# Reading a Lysine-Rich Face: Minibinder Mutations Against a Sugar Transporter Subunit

The surface at stake is a patch where helices, strands and loops meet. Lysines crowd it, and between them lie greasy side chains: methionine, alanine, leucine, isoleucine and phenylalanine. A binder here has to answer positive charge and bury oily surface at once.

The patch belongs to the PTS sugar transporter subunit IIB from Coriobacteriales, and the sequence used may be one domain of it. Proteins of this family relay phosphate as bacteria take up sugar. The binder is a 92-residue minibinder with three helices. Everything said here about structure or binding was computed; nothing was tested in the lab.

Target sequence: MIRLVRLDYRLVHGQILAAWVNHLSAQRIILVDDTAANDQMKSAALKLAKPTGIRLNIFTVAKTIEKMPKILSLNENIMMVFGTTSALVDVCKKTSAFNEIQYGATFNKKGSMQIDESVFLDEQEQNDTRELLSLGVTIYSQQTPARKKVPITKI

Starting binder sequence: SQQEYYERKIDRIQKYMVVLSRKALKTEKDADKFLKIFKERMIIKFRDAASDPLSDADKSEEDLDWVEKKLAEKIPEFKKYVLKFIKEHGNQ

On the target, Met41, Lys42, Ala44, Ala45, Lys47 and Leu48 lie in helices, as do Lys63, Lys67, Lys70 and Ile71. Arg28, Arg55, Asn57 and Phe59 sit in strands, and Lys50 and Leu74 in loops. The starting binder had no confidently predicted placement on this surface, so its own contacts cannot be described. Each candidate below was compared with the parent, the best design up to that point.

## 1. D48E

The first candidate changed Asp48, in the binder's helix 2, to glutamate. With no reliable placement for the parent, what Asp48 touched is unknown.

The candidate ranked higher and became the parent. In its model, Glu48 formed a salt bridge with the target's Lys50, while its backbone hydrogen-bonded to Arg55. Glutamate keeps the negative charge of aspartate on a longer side chain, which may help it reach the lysine.

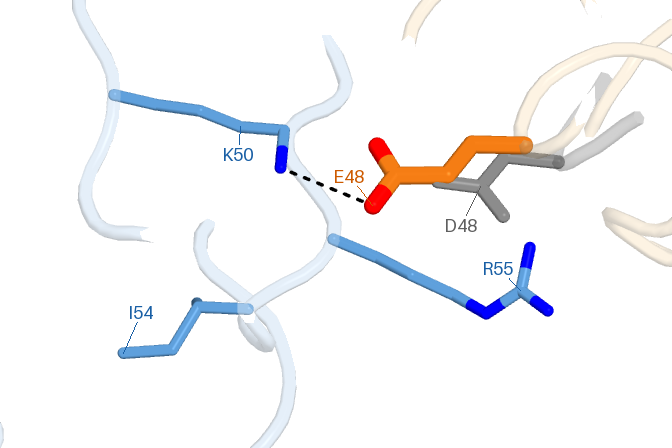
D48E beside the target's Lys50, Ile54 and Arg55, with the old side chain in gray, the new one in orange and the target's residues in blue. Only one of the repeated predictions is pictured each time, with dashes for its possible hydrogen bonds; some don't hold up in repeat predictions, and the text doesn't count them.

## 2. A49E

Next along helix 2 is Ala49, which made no lasting contact with the target. This candidate replaced it with glutamate.

It far outperformed the parent in silico and took its place. Glu49 formed a salt bridge with the target's Lys47. Nearby, the binder's Phe38 now rested against Leu48, and its Lys45 lay along Lys47. The likely gain is simple charge pairing, where alanine had nothing to offer a lysine.

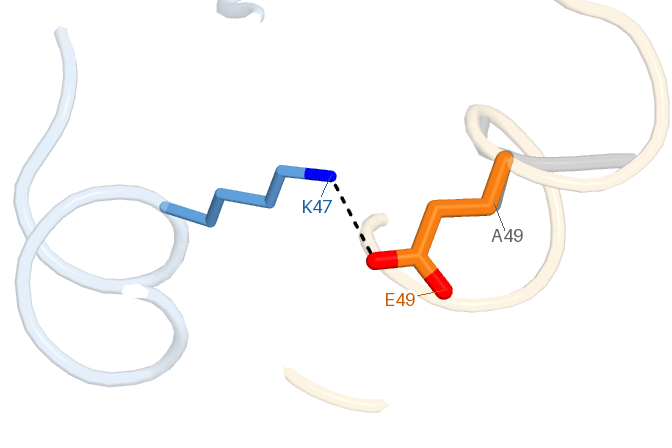
A49E beside the target's Lys47.

## 3. M17Q, L20E and S51T

Three mutations came together. In helix 1, Met17 nestled against the target's Ala45 and Leu48, and Leu20 grazed Ala45. In helix 2, Ser51 hydrogen-bonded to Arg55. They became glutamine, glutamate and threonine.

This candidate ranked far lower, and the parent stayed. Gln17 kept Leu48 but lost Ala45, and Glu20 held nothing steadily. Thr51 kept the bond to Arg55 and added one from its backbone. Elsewhere, the binder's Tyr16 let go of Lys42, Phe38 of Leu48, and Arg41 of its hydrogen bond to the backbone of Leu48. Polar side chains in a greasy stretch of helix 1 are a plausible cause, though the three changes cannot be separated.

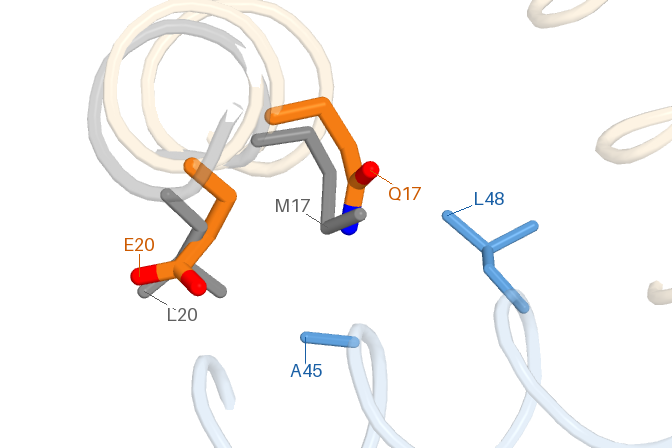
M17Q and L20E beside the target's Ala45 and Leu48.

## 4. Q2E, K59Y and D63F

These three positions lie away from the contact surface: Gln2 in helix 1, Lys59 in a loop and Asp63 in helix 3. None had a steady contact with the target. The candidate carried glutamate, tyrosine and phenylalanine there.

It outperformed the parent in silico, and all three mutations were carried forward. The new residues made no steady contact either, so the interface does not explain the gain, and which mutation mattered is unknown.

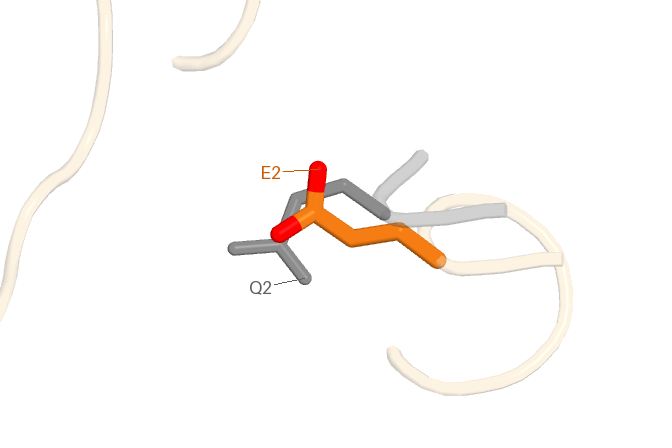
Q2E, with no target residue close enough to be drawn.

## 5. Y16A, E48L and D56T

All three residues here were in contact with the target. Tyr16, in helix 1, lay against Met41, Lys42 and Ala45. Glu48 held Lys50 by a salt bridge, and its backbone bonded to Arg55. Asp56, in the loop after helix 2, formed salt bridges with Lys63 and Lys67. The replacements were alanine, leucine and threonine.

The candidate ranked far lower than the parent, which was kept. No reliable placement was predicted, so there are no new contacts to read. The set removed an aromatic ring and two negative charges facing lysines, a loss that probably counted as a whole.

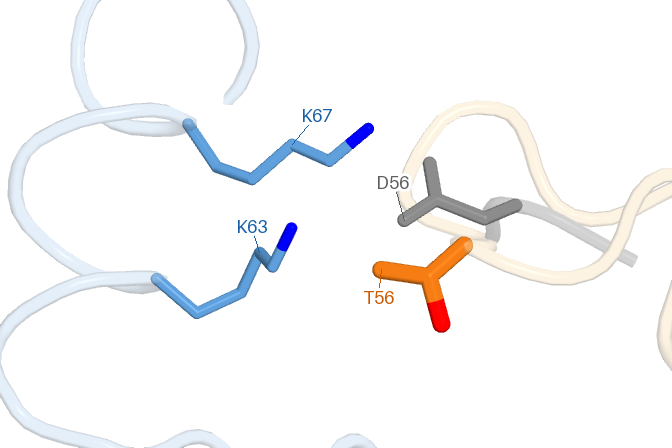
D56T beside the target's Lys63 and Lys67.

## 6. L54Q

Leu54 sits in the same binder loop, surrounded by the target's Arg28, Asn57, Phe59, Lys70, Ile71 and Leu74. This candidate changed it, alone, to glutamine.

In silico it underperformed the parent by a wide margin, so Leu54 remained. The model no longer placed the binder with confidence. Glutamine is close to leucine in size but polar, which suggests that the pocket favors an oily side chain.

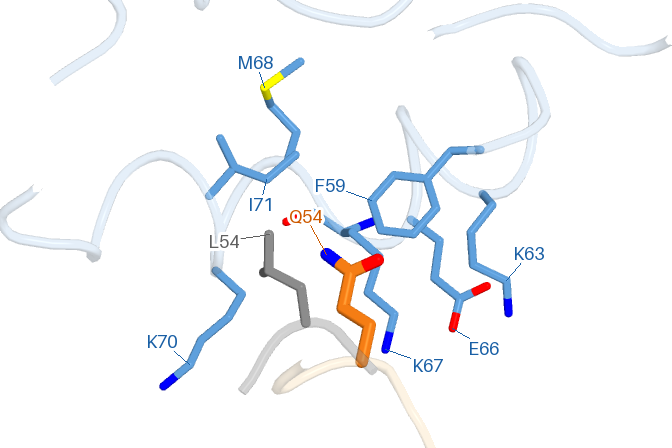
L54Q, laid onto the earlier design's pose, beside the target's Phe59, Lys67, Lys70 and Ile71.

## 7. Y16V, L54Y and D56W

Three contact positions changed again: Tyr16 to valine, Leu54 to tyrosine and Asp56 to tryptophan. In the parent, Tyr16 covered Met41, Lys42 and Ala45, Leu54 filled its pocket, and Asp56 paired with Lys63 and Lys67.

The parent held its place, as this candidate ranked far lower. Again there was no dependable pose. Tryptophan cannot replace the charge of Asp56, and tyrosine is bulkier than leucine; either could have hurt, but the combination hides which did.

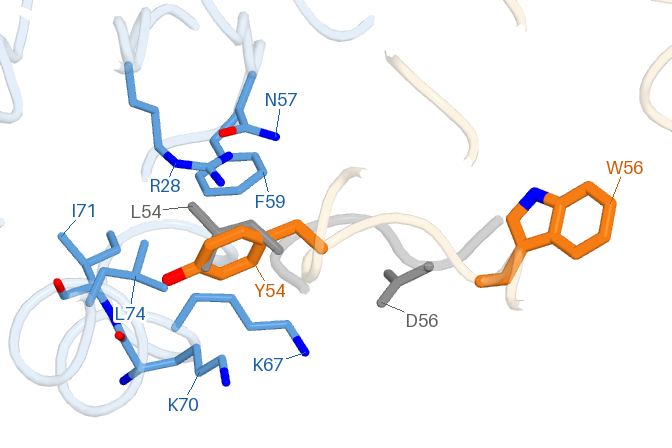
L54Y and D56W beside target residues including Phe59, Lys67, Ile71 and Leu74.

## 8. Y16K, L20F and E48N

Here Tyr16 became lysine, Leu20 phenylalanine and Glu48 asparagine. Tyr16 rested on Met41, Lys42 and Ala45, Leu20 only brushed Ala45, and Glu48 bridged to Lys50 with its backbone bonded to Arg55.

This candidate fell far below the parent and was dropped. Lys16 kept only Met41, Phe20 found no steady partner, and Asn48 kept the backbone bond but not the salt bridge. The binder's Met17 also lost Ala45, and Phe38 and Arg41 lost their packing against Leu48. One likely factor is charge: the set added a positive group and removed a negative one on a lysine-rich face.

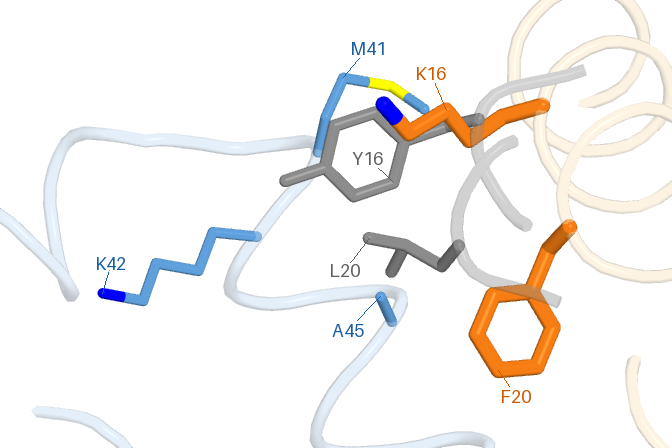
Y16K and L20F beside the target's Met41, Lys42 and Ala45.

## 9. K9L

Lys9, near the start of helix 1, made only slight contact with the target's Gln40. The single mutation put leucine there.

The candidate ranked far lower, and Lys9 stayed. Leu9 had no steady contact, and the whole binder shifted in its predicted pose. Arg12 lost Met41, and Ile13 lost both Met41 and Ala44. So slight a contact does not explain so large a drop.

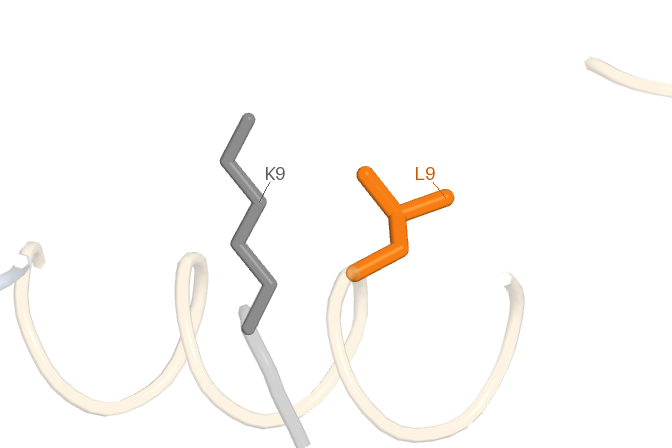
K9L, with the old binder laid onto the new pose and no target residue close enough to be drawn.

## 10. K45R

Lys45, in helix 2, lay against the target's Ala44, Lys47 and Leu48. The candidate swapped it for arginine, which carries the same charge.

It underperformed the parent in silico, though not drastically, and was not kept. Arg45 still lay on Lys47, but its contacts with Ala44 and Leu48 were gone, and its charge now sat close to that of Lys47. Arginine's bulkier head group may fit less comfortably beside another positive residue.

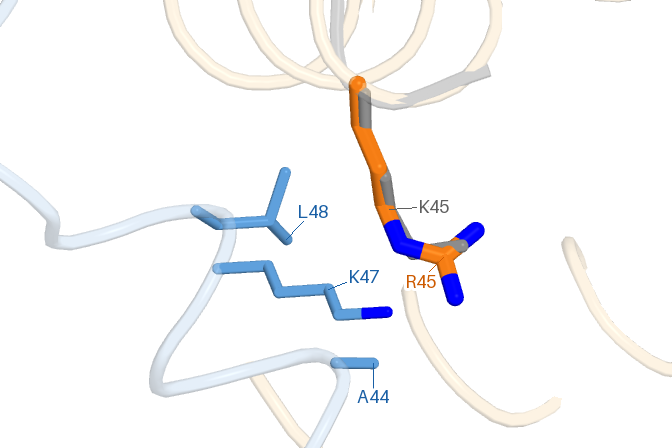
K45R beside the target's Ala44, Lys47 and Leu48.

## 11. Y5E, E49D and D56N

Tyr5, in helix 1, touched Gln40 lightly, Glu49 bridged to Lys47, and Asp56 bridged to Lys63 and Lys67. This candidate made them glutamate, aspartate and asparagine.

It ranked far lower than the parent, which carried on unchanged. Glu5 and Asp49 had no steady contacts, and Asn56 kept just a hydrogen bond to Lys67. Ile13 also lost Met41, and Tyr16 lost Lys42. Weaker charge pairing is a reasonable reading: aspartate is shorter than glutamate, and asparagine is neutral.

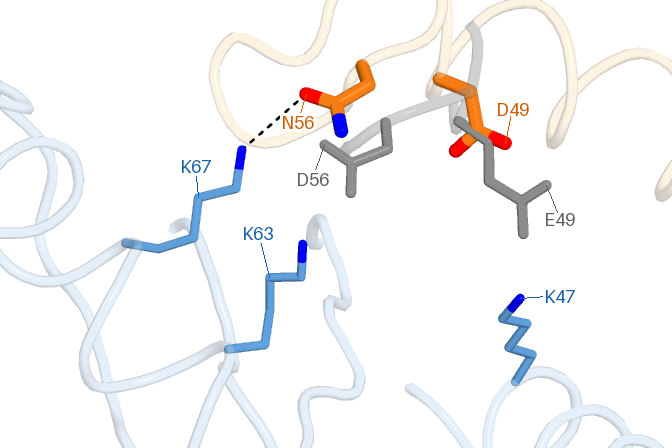
D56N and E49D beside the target's Lys47, Lys63 and Lys67.

## 12. L54R

Leu54 changed alone once more, this time to arginine. The parent's leucine sat among Arg28, Asn57, Phe59, Lys70, Ile71 and Leu74.

The outcome was a far lower rank, and leucine was retained. No confident placement emerged. Arginine brings a positive charge to a pocket already bordered by Arg28 and Lys70, a likely source of repulsion.

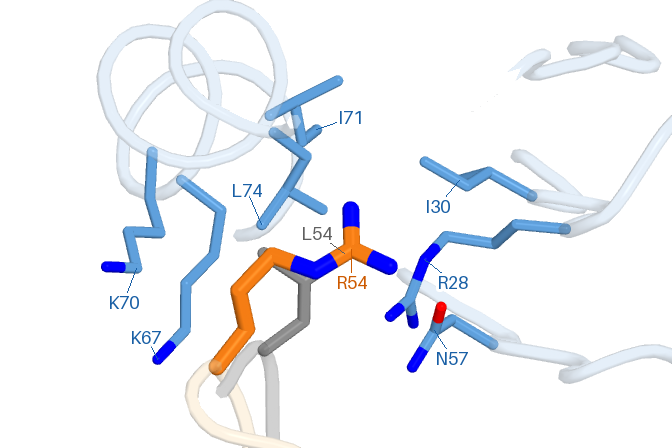
L54R, laid onto the earlier design's pose, beside target residues including Arg28, Lys70, Ile71 and Leu74.

## 13. Y5L, R12A and E49Q

Two of these mutations fall in helix 1 and one in helix 2. Tyr5 lightly touched Gln40, Arg12 lay along Met41, and Glu49 held Lys47. They became leucine, alanine and glutamine.

The parent far outranked this candidate and was kept. With no trustworthy pose, the new side chains cannot be assigned contacts. Losing the charge at position 49 may have contributed, but the set does not isolate it.

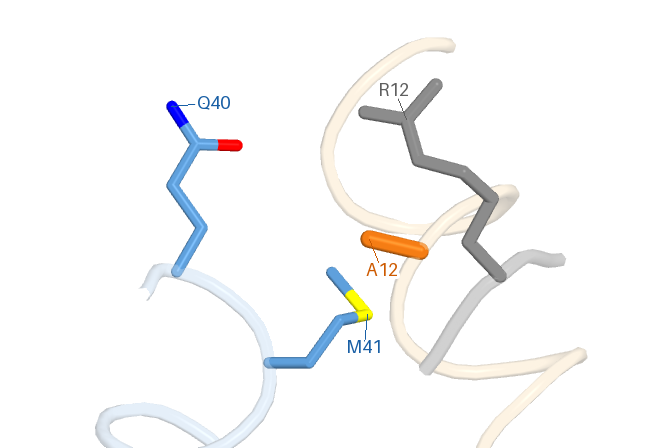
R12A, laid onto the earlier design's pose, beside the target's Gln40 and Met41.

## 14. I13A

Ile13, in helix 1, pressed against the target's Met41 and Ala44. Alanine replaced it, with no other change.

This candidate far underperformed the parent in silico, so isoleucine stayed. Ala13 made only a faint contact with Met41 and none with Ala44. The smaller side chain probably leaves greasy surface uncovered.

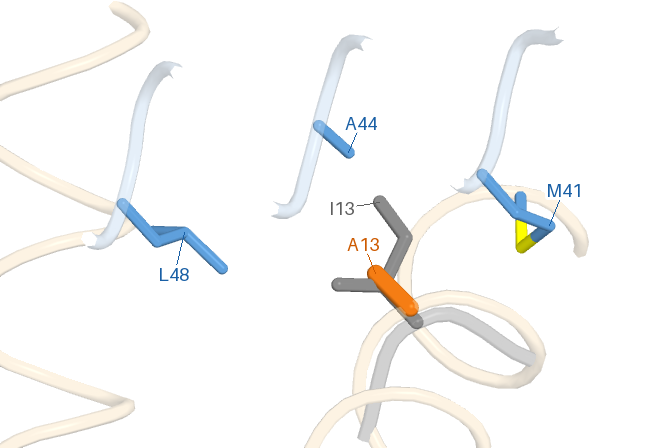
I13A beside the target's Met41, Ala44 and Leu48.

## 15. Y16F, S51N and L54A

In this set Tyr16 became phenylalanine, Ser51 asparagine and Leu54 alanine. Tyr16 covered Met41, Lys42 and Ala45, Ser51 hydrogen-bonded to Arg55, and Leu54 filled its pocket.

It ranked far lower, leaving the parent in place. Phe16 kept Met41 and Ala45 but not Lys42, and Asn51 had only a weak contact with Arg55. Ala54 touched its surroundings loosely, and Lys45 came away from Lys47. Alanine is probably too small for the pocket, although the other two changes may share the blame.

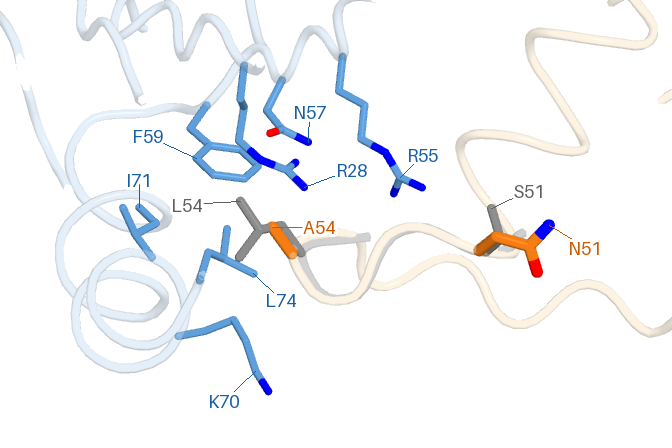
L54A and S51N beside target residues including Arg55, Phe59, Ile71 and Leu74.

## 16. E49K

The last candidate reversed the charge at position 49, changing the glutamate that bridged to Lys47 into lysine.

It ranked far lower than the parent. The predicted placement was no longer reliable, so no contacts can be listed. Lysine facing lysine would be expected to repel.

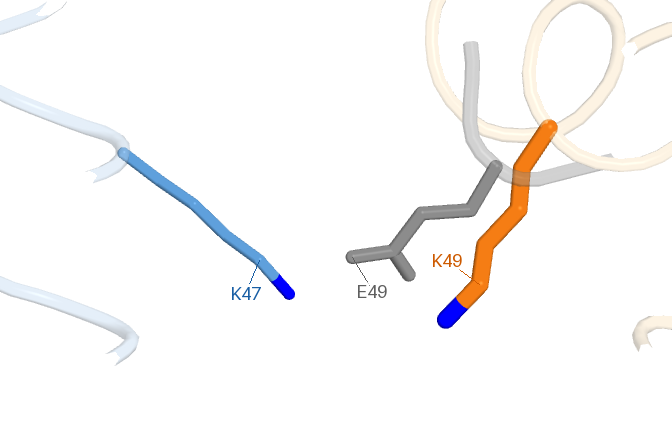
E49K beside the target's Lys47.

## The best design

The overall best was therefore the candidate from the fourth trial, which carries Q2E, D48E, A49E, K59Y and D63F. It ranked far higher than the starting design, and its interface was predicted with confidence.

Final binder sequence: SEQEYYERKIDRIQKYMVVLSRKALKTEKDADKFLKIFKERMIIKFREEASDPLSDADYSEEFLDWVEKKLAEKIPEFKKYVLKFIKEHGNQ

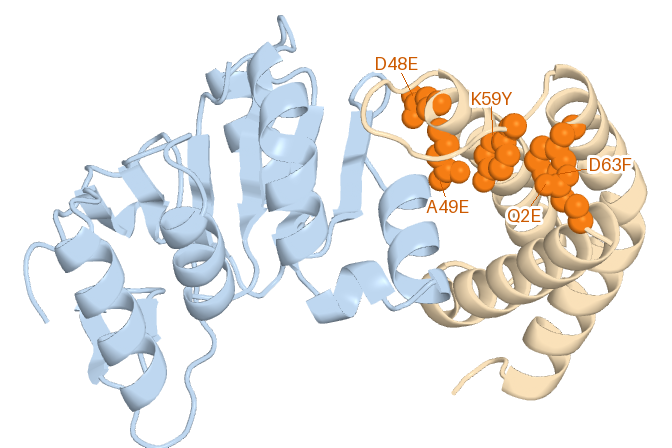
The whole final complex, with the target in pale blue, the binder in pale orange and the side chains that differ from the start as orange spheres.

## What this target wants from a binder

The predictions favor negative charge where the binder meets the target's lysines. Position 49 gives the clearest case: glutamate helped when it replaced alanine, and lysine alone was costly. Aspartate and glutamine also fared badly there, but in mixed sets. At position 48, glutamate outranked aspartate, while leucine and asparagine appeared only in sets that ranked far lower. Asp56, which faces Lys63 and Lys67, looks worth keeping, though it never changed alone.

They also favor leucine at position 54. Glutamine and arginine each failed there alone, and tyrosine and alanine failed in company. The pocket seems to want a mid-sized, oily side chain, neither polar nor much larger or smaller.

Along helix 1, Ile13 should keep its bulk against Met41 and Ala44. Tyr16 is best left as it is, since every set that changed it ranked far lower, though none tested it alone. Met17 and Leu20 call for similar caution. Lys9 and Lys45 are also better kept, the first for reasons the contacts do not show.

What to avoid, then, is added positive charge facing the lysines, polar groups in the Leu54 pocket, and trimmed side chains on the greasy part of helix 1. Positions away from the interface still deserve attention: the changes at 2, 59 and 63 together improved the predicted ranking without touching the target.